An arginine projected from one strand of our target, a winged helix-turn-helix domain-containing protein from Parabacteroides. The site ran from that arginine, past a short loop, onto the neighboring helices. All structures and binding outcomes here were predictions, with no experimental measurement behind them.

The target sequence was: MNTLSLKLSQSISQLYETLCQVGRSTFAELQRATNFQDTELCLALCSLMHENKVYQARISNTIYYILK

The starting minibinder, 86 residues long, was: MEETAEEVAKRLIKIGKENEDLEEAEEKVRAVLKEFGKDNEEKAFEALDKAIEILKKRKEEGEGDYLEASLEGFFLTLKAFLELLQ

In silico complex, binder last:
């Protein structure tokens, strides 16, 4: 595992913990809570969604990311 | 229909706004991107990038609402999916 893959694994873990602590969040709320750059947040979200740990839902005209 | 990347991007945004079921919205967006990029995959990414750019610009200009801000994130994560899963 190279340095980039290790960093992504750490970002995924941090994002997961953030969702555990904060609950249902918009993309912008996750950016503020994690202080991740767009690319880092997108890849971590993509990974968690691919693993079926997080899903997107549109609620009252806003898209949220939610732990399964 | 011969469309530019910008015209396709506007269509993607319209699909996102019109479909409250995100699975249905994603299916429709993926279908549009597949058709537009059928001869050149880079065209699909160009259209997706343009959609993201339009939404970012509208937010910077104070014109976007919560749905549009949410759609920016939706398209960014879809782009990451397409890049990651190849």
């Amino acid at each position: 595992m190279n340095t980039l893959s290790l960093k992504l694994s750490q970002s995924i873990s941090q994002l997961y913990e953030t969702l555990c602590q904060v609950g249902r969040s918009t993309f912008a709320e996750l950016q503020r809570a994690t202080n991740f750059q767009d690319t880092e947040l997108c890849l971590a979200l993509c990974s968690l969604m691919h693993e079926n740990k997080v899903y997107q839902a549109r609620i009252s005209n806003t898209i949220y990311y939610i732990l399964k | 229909m011969e469309e530019t990347a910008e015209e396709v991007a506007k269509r993607l945004i319209k699909i996102g706004k019109e479909n409250e079921d995100l699975e249905e919205a994603e299916e429709k967006v993926r279908a549009v991107l597949k058709e537009f990029g059928k001869d050149n995959e880079e065209k699909a990414f160009e259209a997706l990038d343009k959609a993201i750019e339009i939404l970012k610009k509208r937010k910077e200009e104070g014109e976007g609402d919560y749905l549009e801000a949410s759609l920016e994130g939706f398209f960014l994560t879809l782009k990451a999916f397409l890049e990651l899963l190849q």

The binder's fourth helix lay along the site, while the turn between its first two helices met that arginine, the target's Arg58. Each design changed binder residues in the current lead, initially the starting sequence, and was compared with that lead.

We began with L22V+S70I+F74L. Leu22 had rested on the target's Gln56, Ala57, Arg58 and Ile63, Ser70 on Thr62 and Ile63 with a hydrogen bond to the latter's backbone, and Phe74 on Gln56 and Ile63. Our calculations indicated that the combination strongly disfavored complex formation. No reliable pose emerged. Isoleucine may have crowded position 70, but the changes could not be separated.

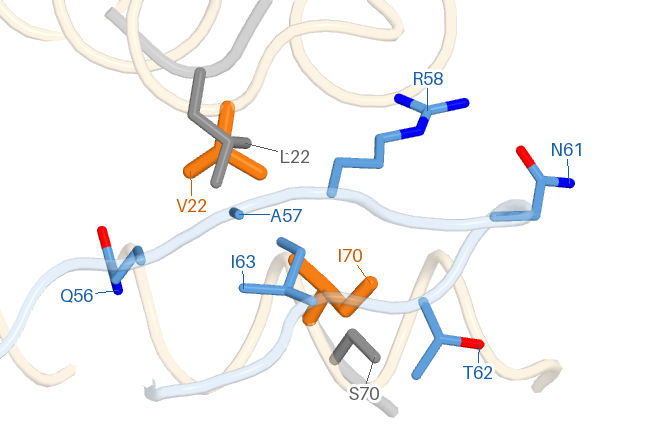
L22V and S70I, overlaid on the earlier pose near Gln56, Arg58 and Ile63, with old side chains gray, new ones orange and target residues blue. Throughout, dashed lines are the polar contacts of just the one model drawn; the text goes by what most predictions agree on, which may be fewer bonds.

Next, L22P alone replaced that leucine on the target's strand. Introducing it increased the predicted affinity, and this became the current lead. Proline kept Gln56, Ala57 and Arg58, and the binder's Ala80 reached the target's Leu43. Proline often suits the start of a helix, so it may have steadied the second one.

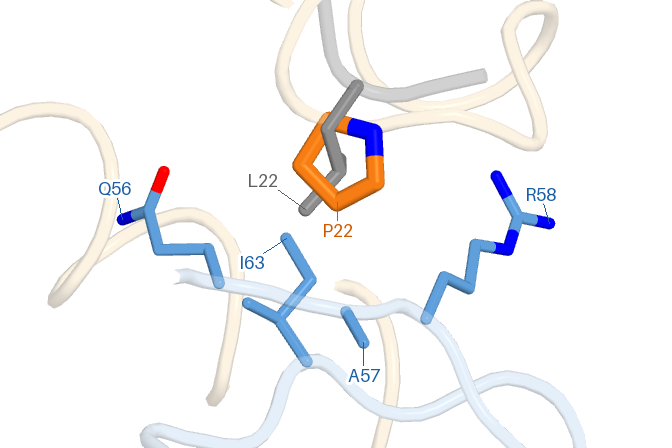
L22P beside the target's Gln56, Ala57, Arg58 and Ile63.

L67F replaced a leucine that lay against the target's Arg58 and Asn61, hydrogen-bonding to Asn61 backbone to backbone. The change sharply lowered the modelled affinity. The binder had no dependable placement, perhaps because the ring was too bulky beside the loop.

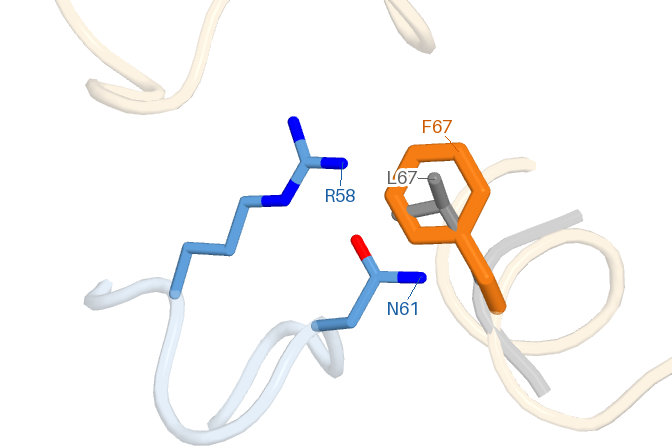
L67F with the target's Arg58 and Asn61.

G16H+S70Q+F74H altered Gly16, whose backbone bonded to the target's Arg58, along with Ser70 and Phe74, both against Ile63. Predicted binding was greatly reduced. No trustworthy complex formed; added bulk and a more polar cover for Ile63 were both plausible causes.

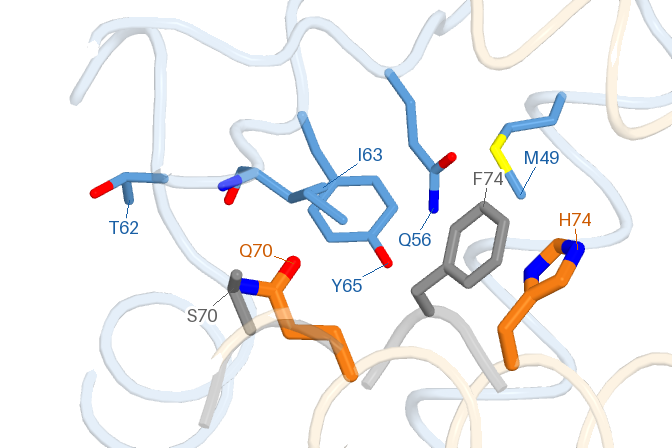
S70Q and F74H near the target's Gln56, Thr62, Ile63 and Tyr65.

Y66S replaced a tyrosine that only grazed the target's Asn61 and Thr62. The variant was expected to bind more tightly and became the current lead. Serine hydrogen-bonded to Thr62 and the Asn61 backbone, while the binder's Asp65 gained a bond to Asn61. A small hydroxyl group apparently reached partners the long ring could not.

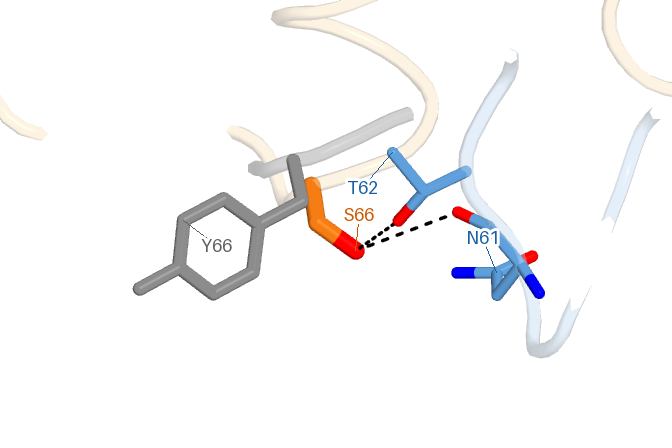
Y66S beside the target's Asn61 and Thr62.

L67F returned on this background, where Leu67 also touched the target's Ile63. Our calculations indicated that it strongly disfavored the complex. Phenylalanine kept the packing, but the backbone bond to Asn61 vanished, as did the bonds from the binder's Asp65 and Ser66. The ring probably pushed this segment off the loop.

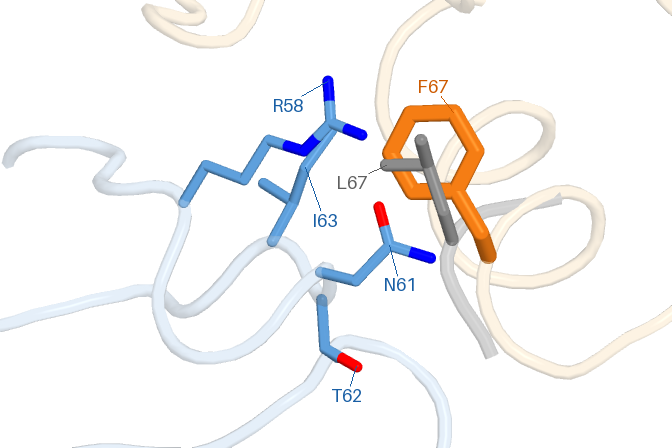
L67F among the target's Arg58, Asn61, Thr62 and Ile63.

E61S+L67F+T77I changed the same leucine, the binder's Glu61, which had no stable target partner, and Thr77, which now only brushed the target's helices and Tyr65. Predicted affinity decreased greatly. Ile77 settled against the target's Phe27, Leu45 and Tyr65, yet the loop bonds disappeared again, as with L67F alone.

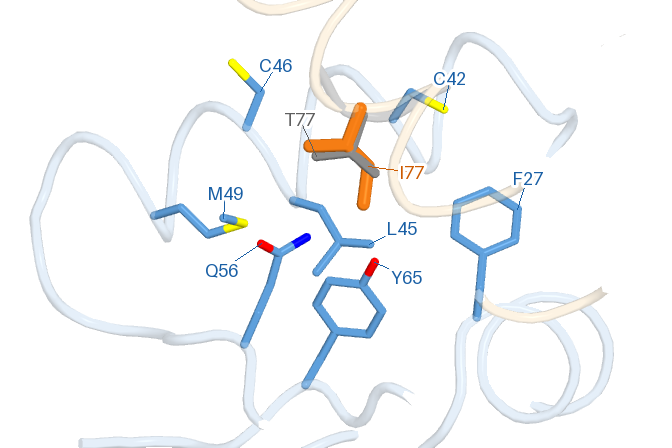
T77I near the target's Phe27, Leu45 and Tyr65.

E26Q+K57E+T77I combined that threonine change with changes at Glu26, which skimmed the target's Gln56, and Lys57, which made no lasting contact. The set raised the modelled affinity and entered the current lead. Gln26 hydrogen-bonded to Gln56, and Ile77 packed against Phe27, Cys42, Leu45 and Tyr65. That hydrophobic patch plausibly preferred isoleucine, although no change was tested alone.

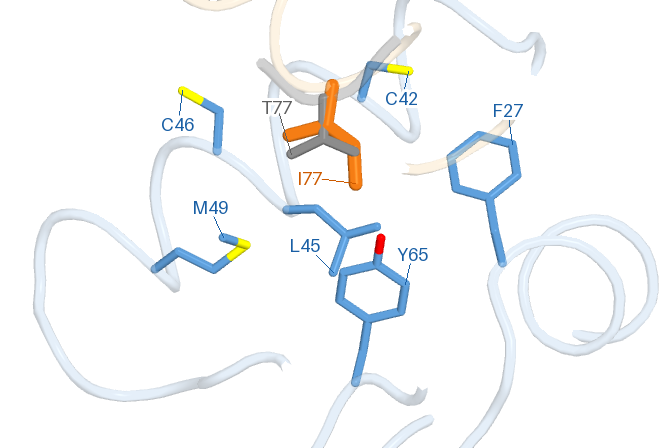
T77I facing the target's Phe27, Cys42, Leu45 and Tyr65.

K17E reversed the charge of a lysine whose backbone bonded to the target's Arg58. Computed binding was much reduced. That bond survived, but the binder's Asp65 and Ser66 let go of Asn61, and Leu67 of Ile63. The contacts did not explain why the effect traveled so far.

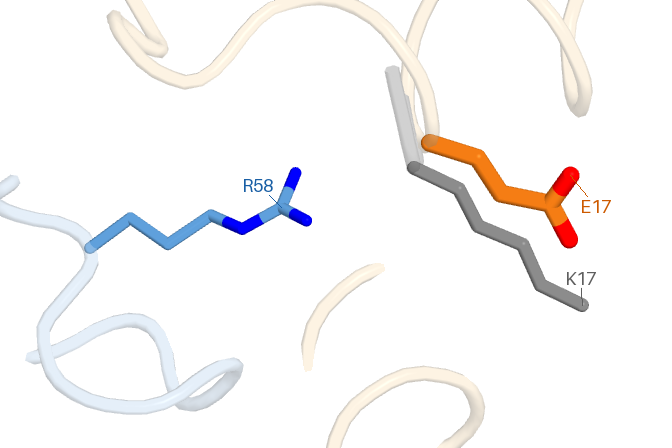
K17E beside the target's Arg58.

K17R+E20G+S70L changed that lysine, Glu20, then in a salt bridge with the target's Arg58, and Ser70, against Thr62 and Ile63. The variant was predicted to bind far less tightly. It found no convincing pose. Glycine could not keep the salt bridge, and leucine may have overfilled position 70.

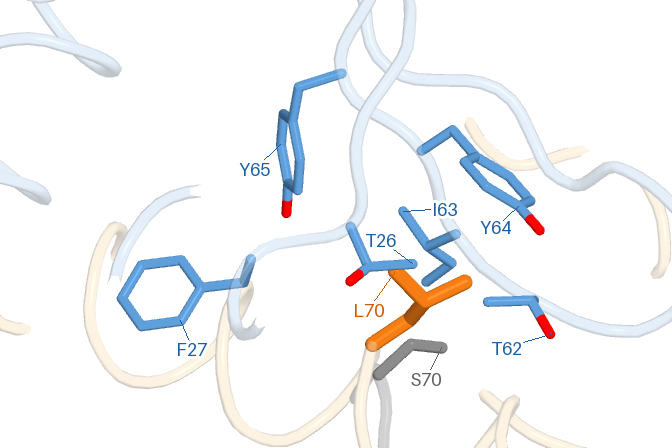
S70L, overlaid on the earlier pose near the target's Phe27, Thr62, Ile63 and Tyr65.

L67F was then made in the current lead, where the leucine still touched the target's Arg58, Asn61 and Ile63. Our calculations indicated that it heavily disfavored association. The ring packed, but the binder's positions 65, 66 and 67 all lost their bonds to Asn61, again suggesting a poor fit.

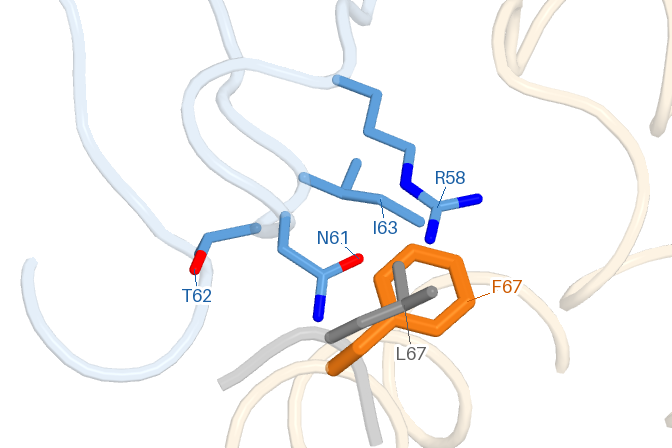
L67F near the target's Arg58, Asn61, Thr62 and Ile63.

D65T+L67R+A80R replaced that leucine, Asp65, bonded to the target's Asn61, and Ala80, resting on Cys42. Introducing them greatly decreased the expected affinity. No credible pose remained. Arg67 would have placed a positive charge beside the target's Arg58, though the other changes could also have contributed.

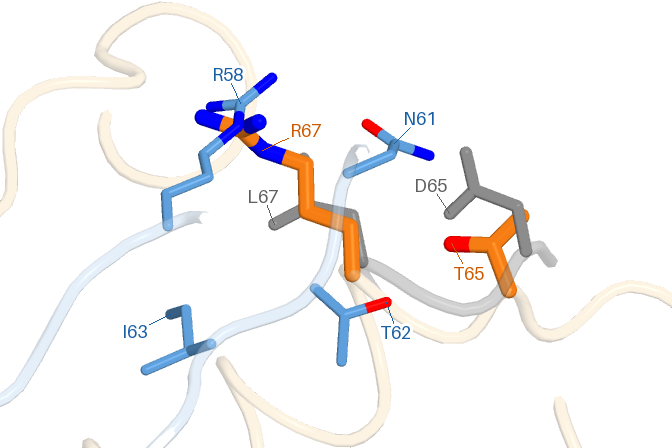
L67R and D65T, overlaid on the earlier pose near the target's Arg58 and Asn61.

G73A+L76K+F81Y changed Gly73, which hardly reached the target's Phe27 and Tyr65, Leu76, which leaned on Phe27, and Phe81, which lay on Cys46. Together they raised the predicted affinity and were carried forward. Ala73 now met Phe27, Lys76 formed a salt bridge with Asp38, and Tyr81 kept Cys46 while packing against and hydrogen-bonding to His50.

Elsewhere, the binder's Glu23 bonded to the target's Gln56 backbone and Ala80 touched Leu43, while Asp65 released Asn61 and Leu67 left Ile63. Matching the polar rim of the hydrophobic patch probably helped, but the credit belonged to the set.

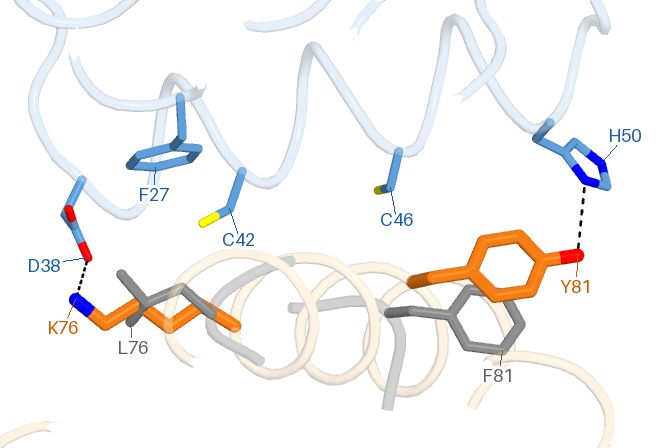
F81Y and L76K with the target's Phe27, Asp38, Cys46 and His50.

L71K replaced a leucine only marginally touching the target's Ile63. Modelled binding fell steeply. No reliable complex was found, which so light a contact did not explain; the leucine may have supported the binder's own fold.

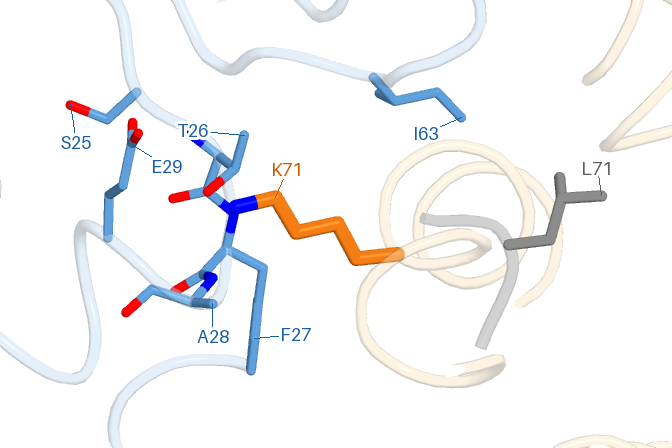
L71K, overlaid on the earlier pose near the target's Phe27 and Ile63.

E23K+L67F+A80F changed Glu23, packed on and bonded to the target's Gln56, Leu67 at the loop, and Ala80, against Cys42 and Leu43. The variant was expected to bind much less tightly. Phe80 added the target's Thr39, but Lys23 found no partner, the binder's Gln26 lost its bond to Gln56, and positions 66 and 67 lost theirs to Asn61. L67F, given its history, was the likeliest cause.

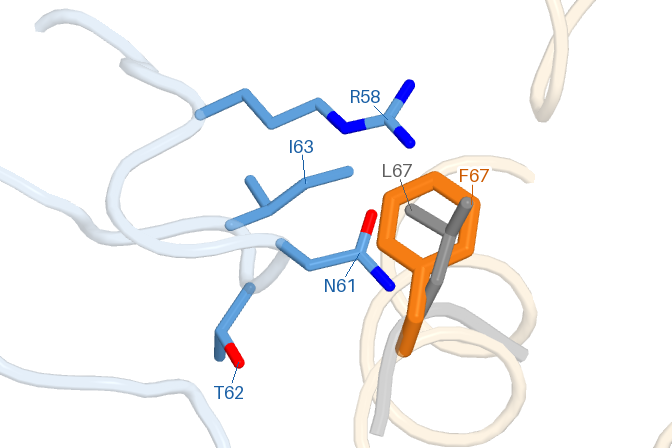
L67F against the target's Arg58, Asn61, Thr62 and Ile63.

E23K alone then replaced the glutamate at the target's Gln56. Our calculations indicated that it was roughly neutral, and the current lead stayed. The binder's positions 23 and 26 both lost their bonds to Gln56, while Gly16 bonded to Arg58. Those Gln56 bonds therefore seemed dispensable.

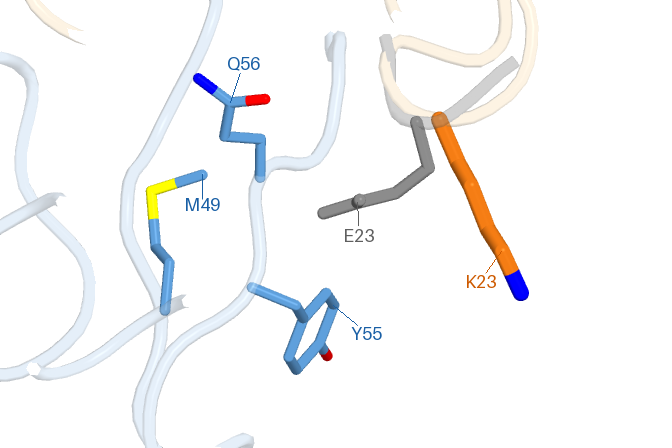
E23K near the target's Met49, Tyr55 and Gln56.

L67I swapped the leucine on the target's Arg58 and Asn61 for its isomer. Predicted affinity was essentially unchanged, and the change was not kept. Isoleucine preserved the backbone bond to Asn61 and also touched Ile63, suggesting that this position accepted aliphatic side chains of leucine's size.

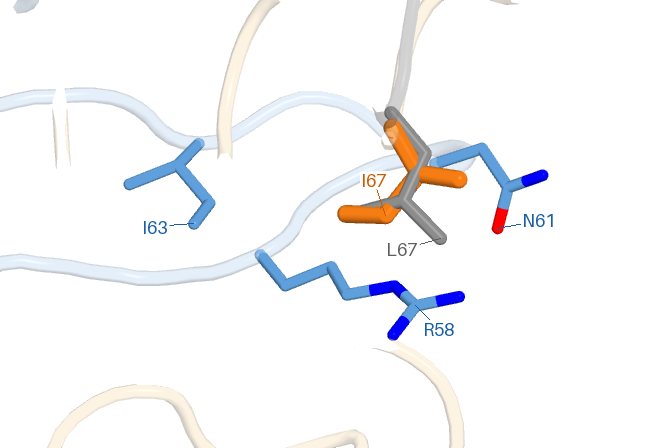
L67I with the target's Arg58, Asn61 and Ile63.

S70A removed the hydroxyl that bonded to the target's Ile63 backbone. The variant held about the same modelled affinity and was not adopted. Alanine still packed on Thr62 and Ile63, and the binder's Asp65 and Ser66 gained bonds to Asn61. Small size apparently mattered more than the hydroxyl.

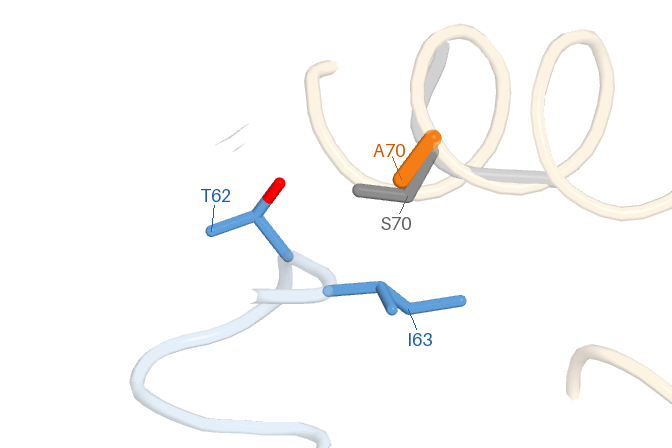
S70A beside the target's Thr62 and Ile63.

E23S+S66N+Y81V changed Glu23 at the target's Gln56, Ser66, bonded to Asn61 and Thr62, and Tyr81, on Cys46 and His50. Predicted binding was reduced. Ser23 lost contact, Asn66 merely brushed the loop, and Val81 kept only Cys46. Since position 23 had tolerated lysine, the other changes seemed likelier causes.

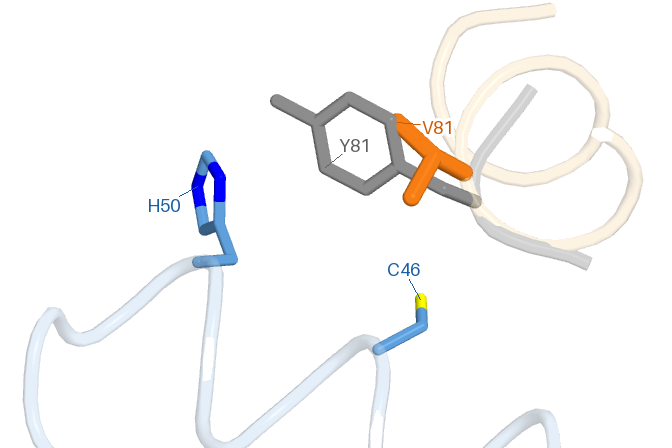
Y81V near the target's Cys46 and His50.

The best design overall carried L22P+E26Q+K57E+Y66S+G73A+L76K+T77I+F81Y. It had a confidently modelled interface and was predicted to bind far better than the start.

Its sequence was: MEETAEEVAKRLIKIGKENEDPEEAQEKVRAVLKEFGKDNEEKAFEALDKAIEILKERKEEGEGDSLEASLEAFFKILKAYLELLQ

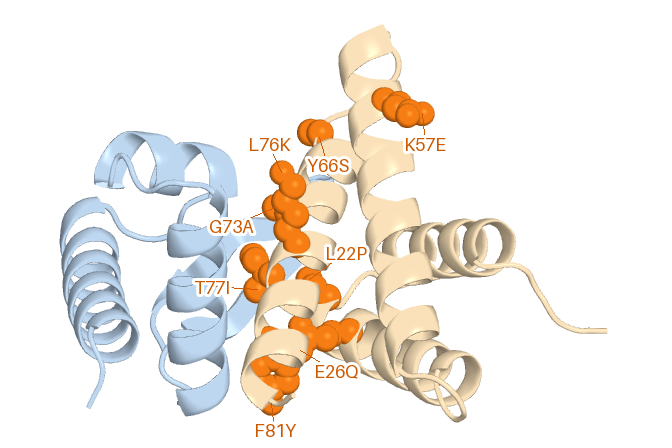
The whole final complex, target pale blue and binder pale orange, with side chains that differ from the start as orange spheres.

So what did this target want? At its Asn61 loop and Ile63, the predictions favored a close fit from the binder: serine at 66, leucine or isoleucine at 67 with the backbone bond intact, and serine or alanine at 70. Along its strand, they favored proline at 22, with Phe74 retained over Ile63.

Across the target's helices, the preferred designs offered Ala73, Ile77 and Ala80 to the hydrophobic surface, flanked by Lys76 for Asp38 and Tyr81 for His50, although the new residues there arrived only in combinations. The predictions argued against phenylalanine at binder position 67, glutamate at 17, lysine at 71 and, less certainly, any large side chain at 70.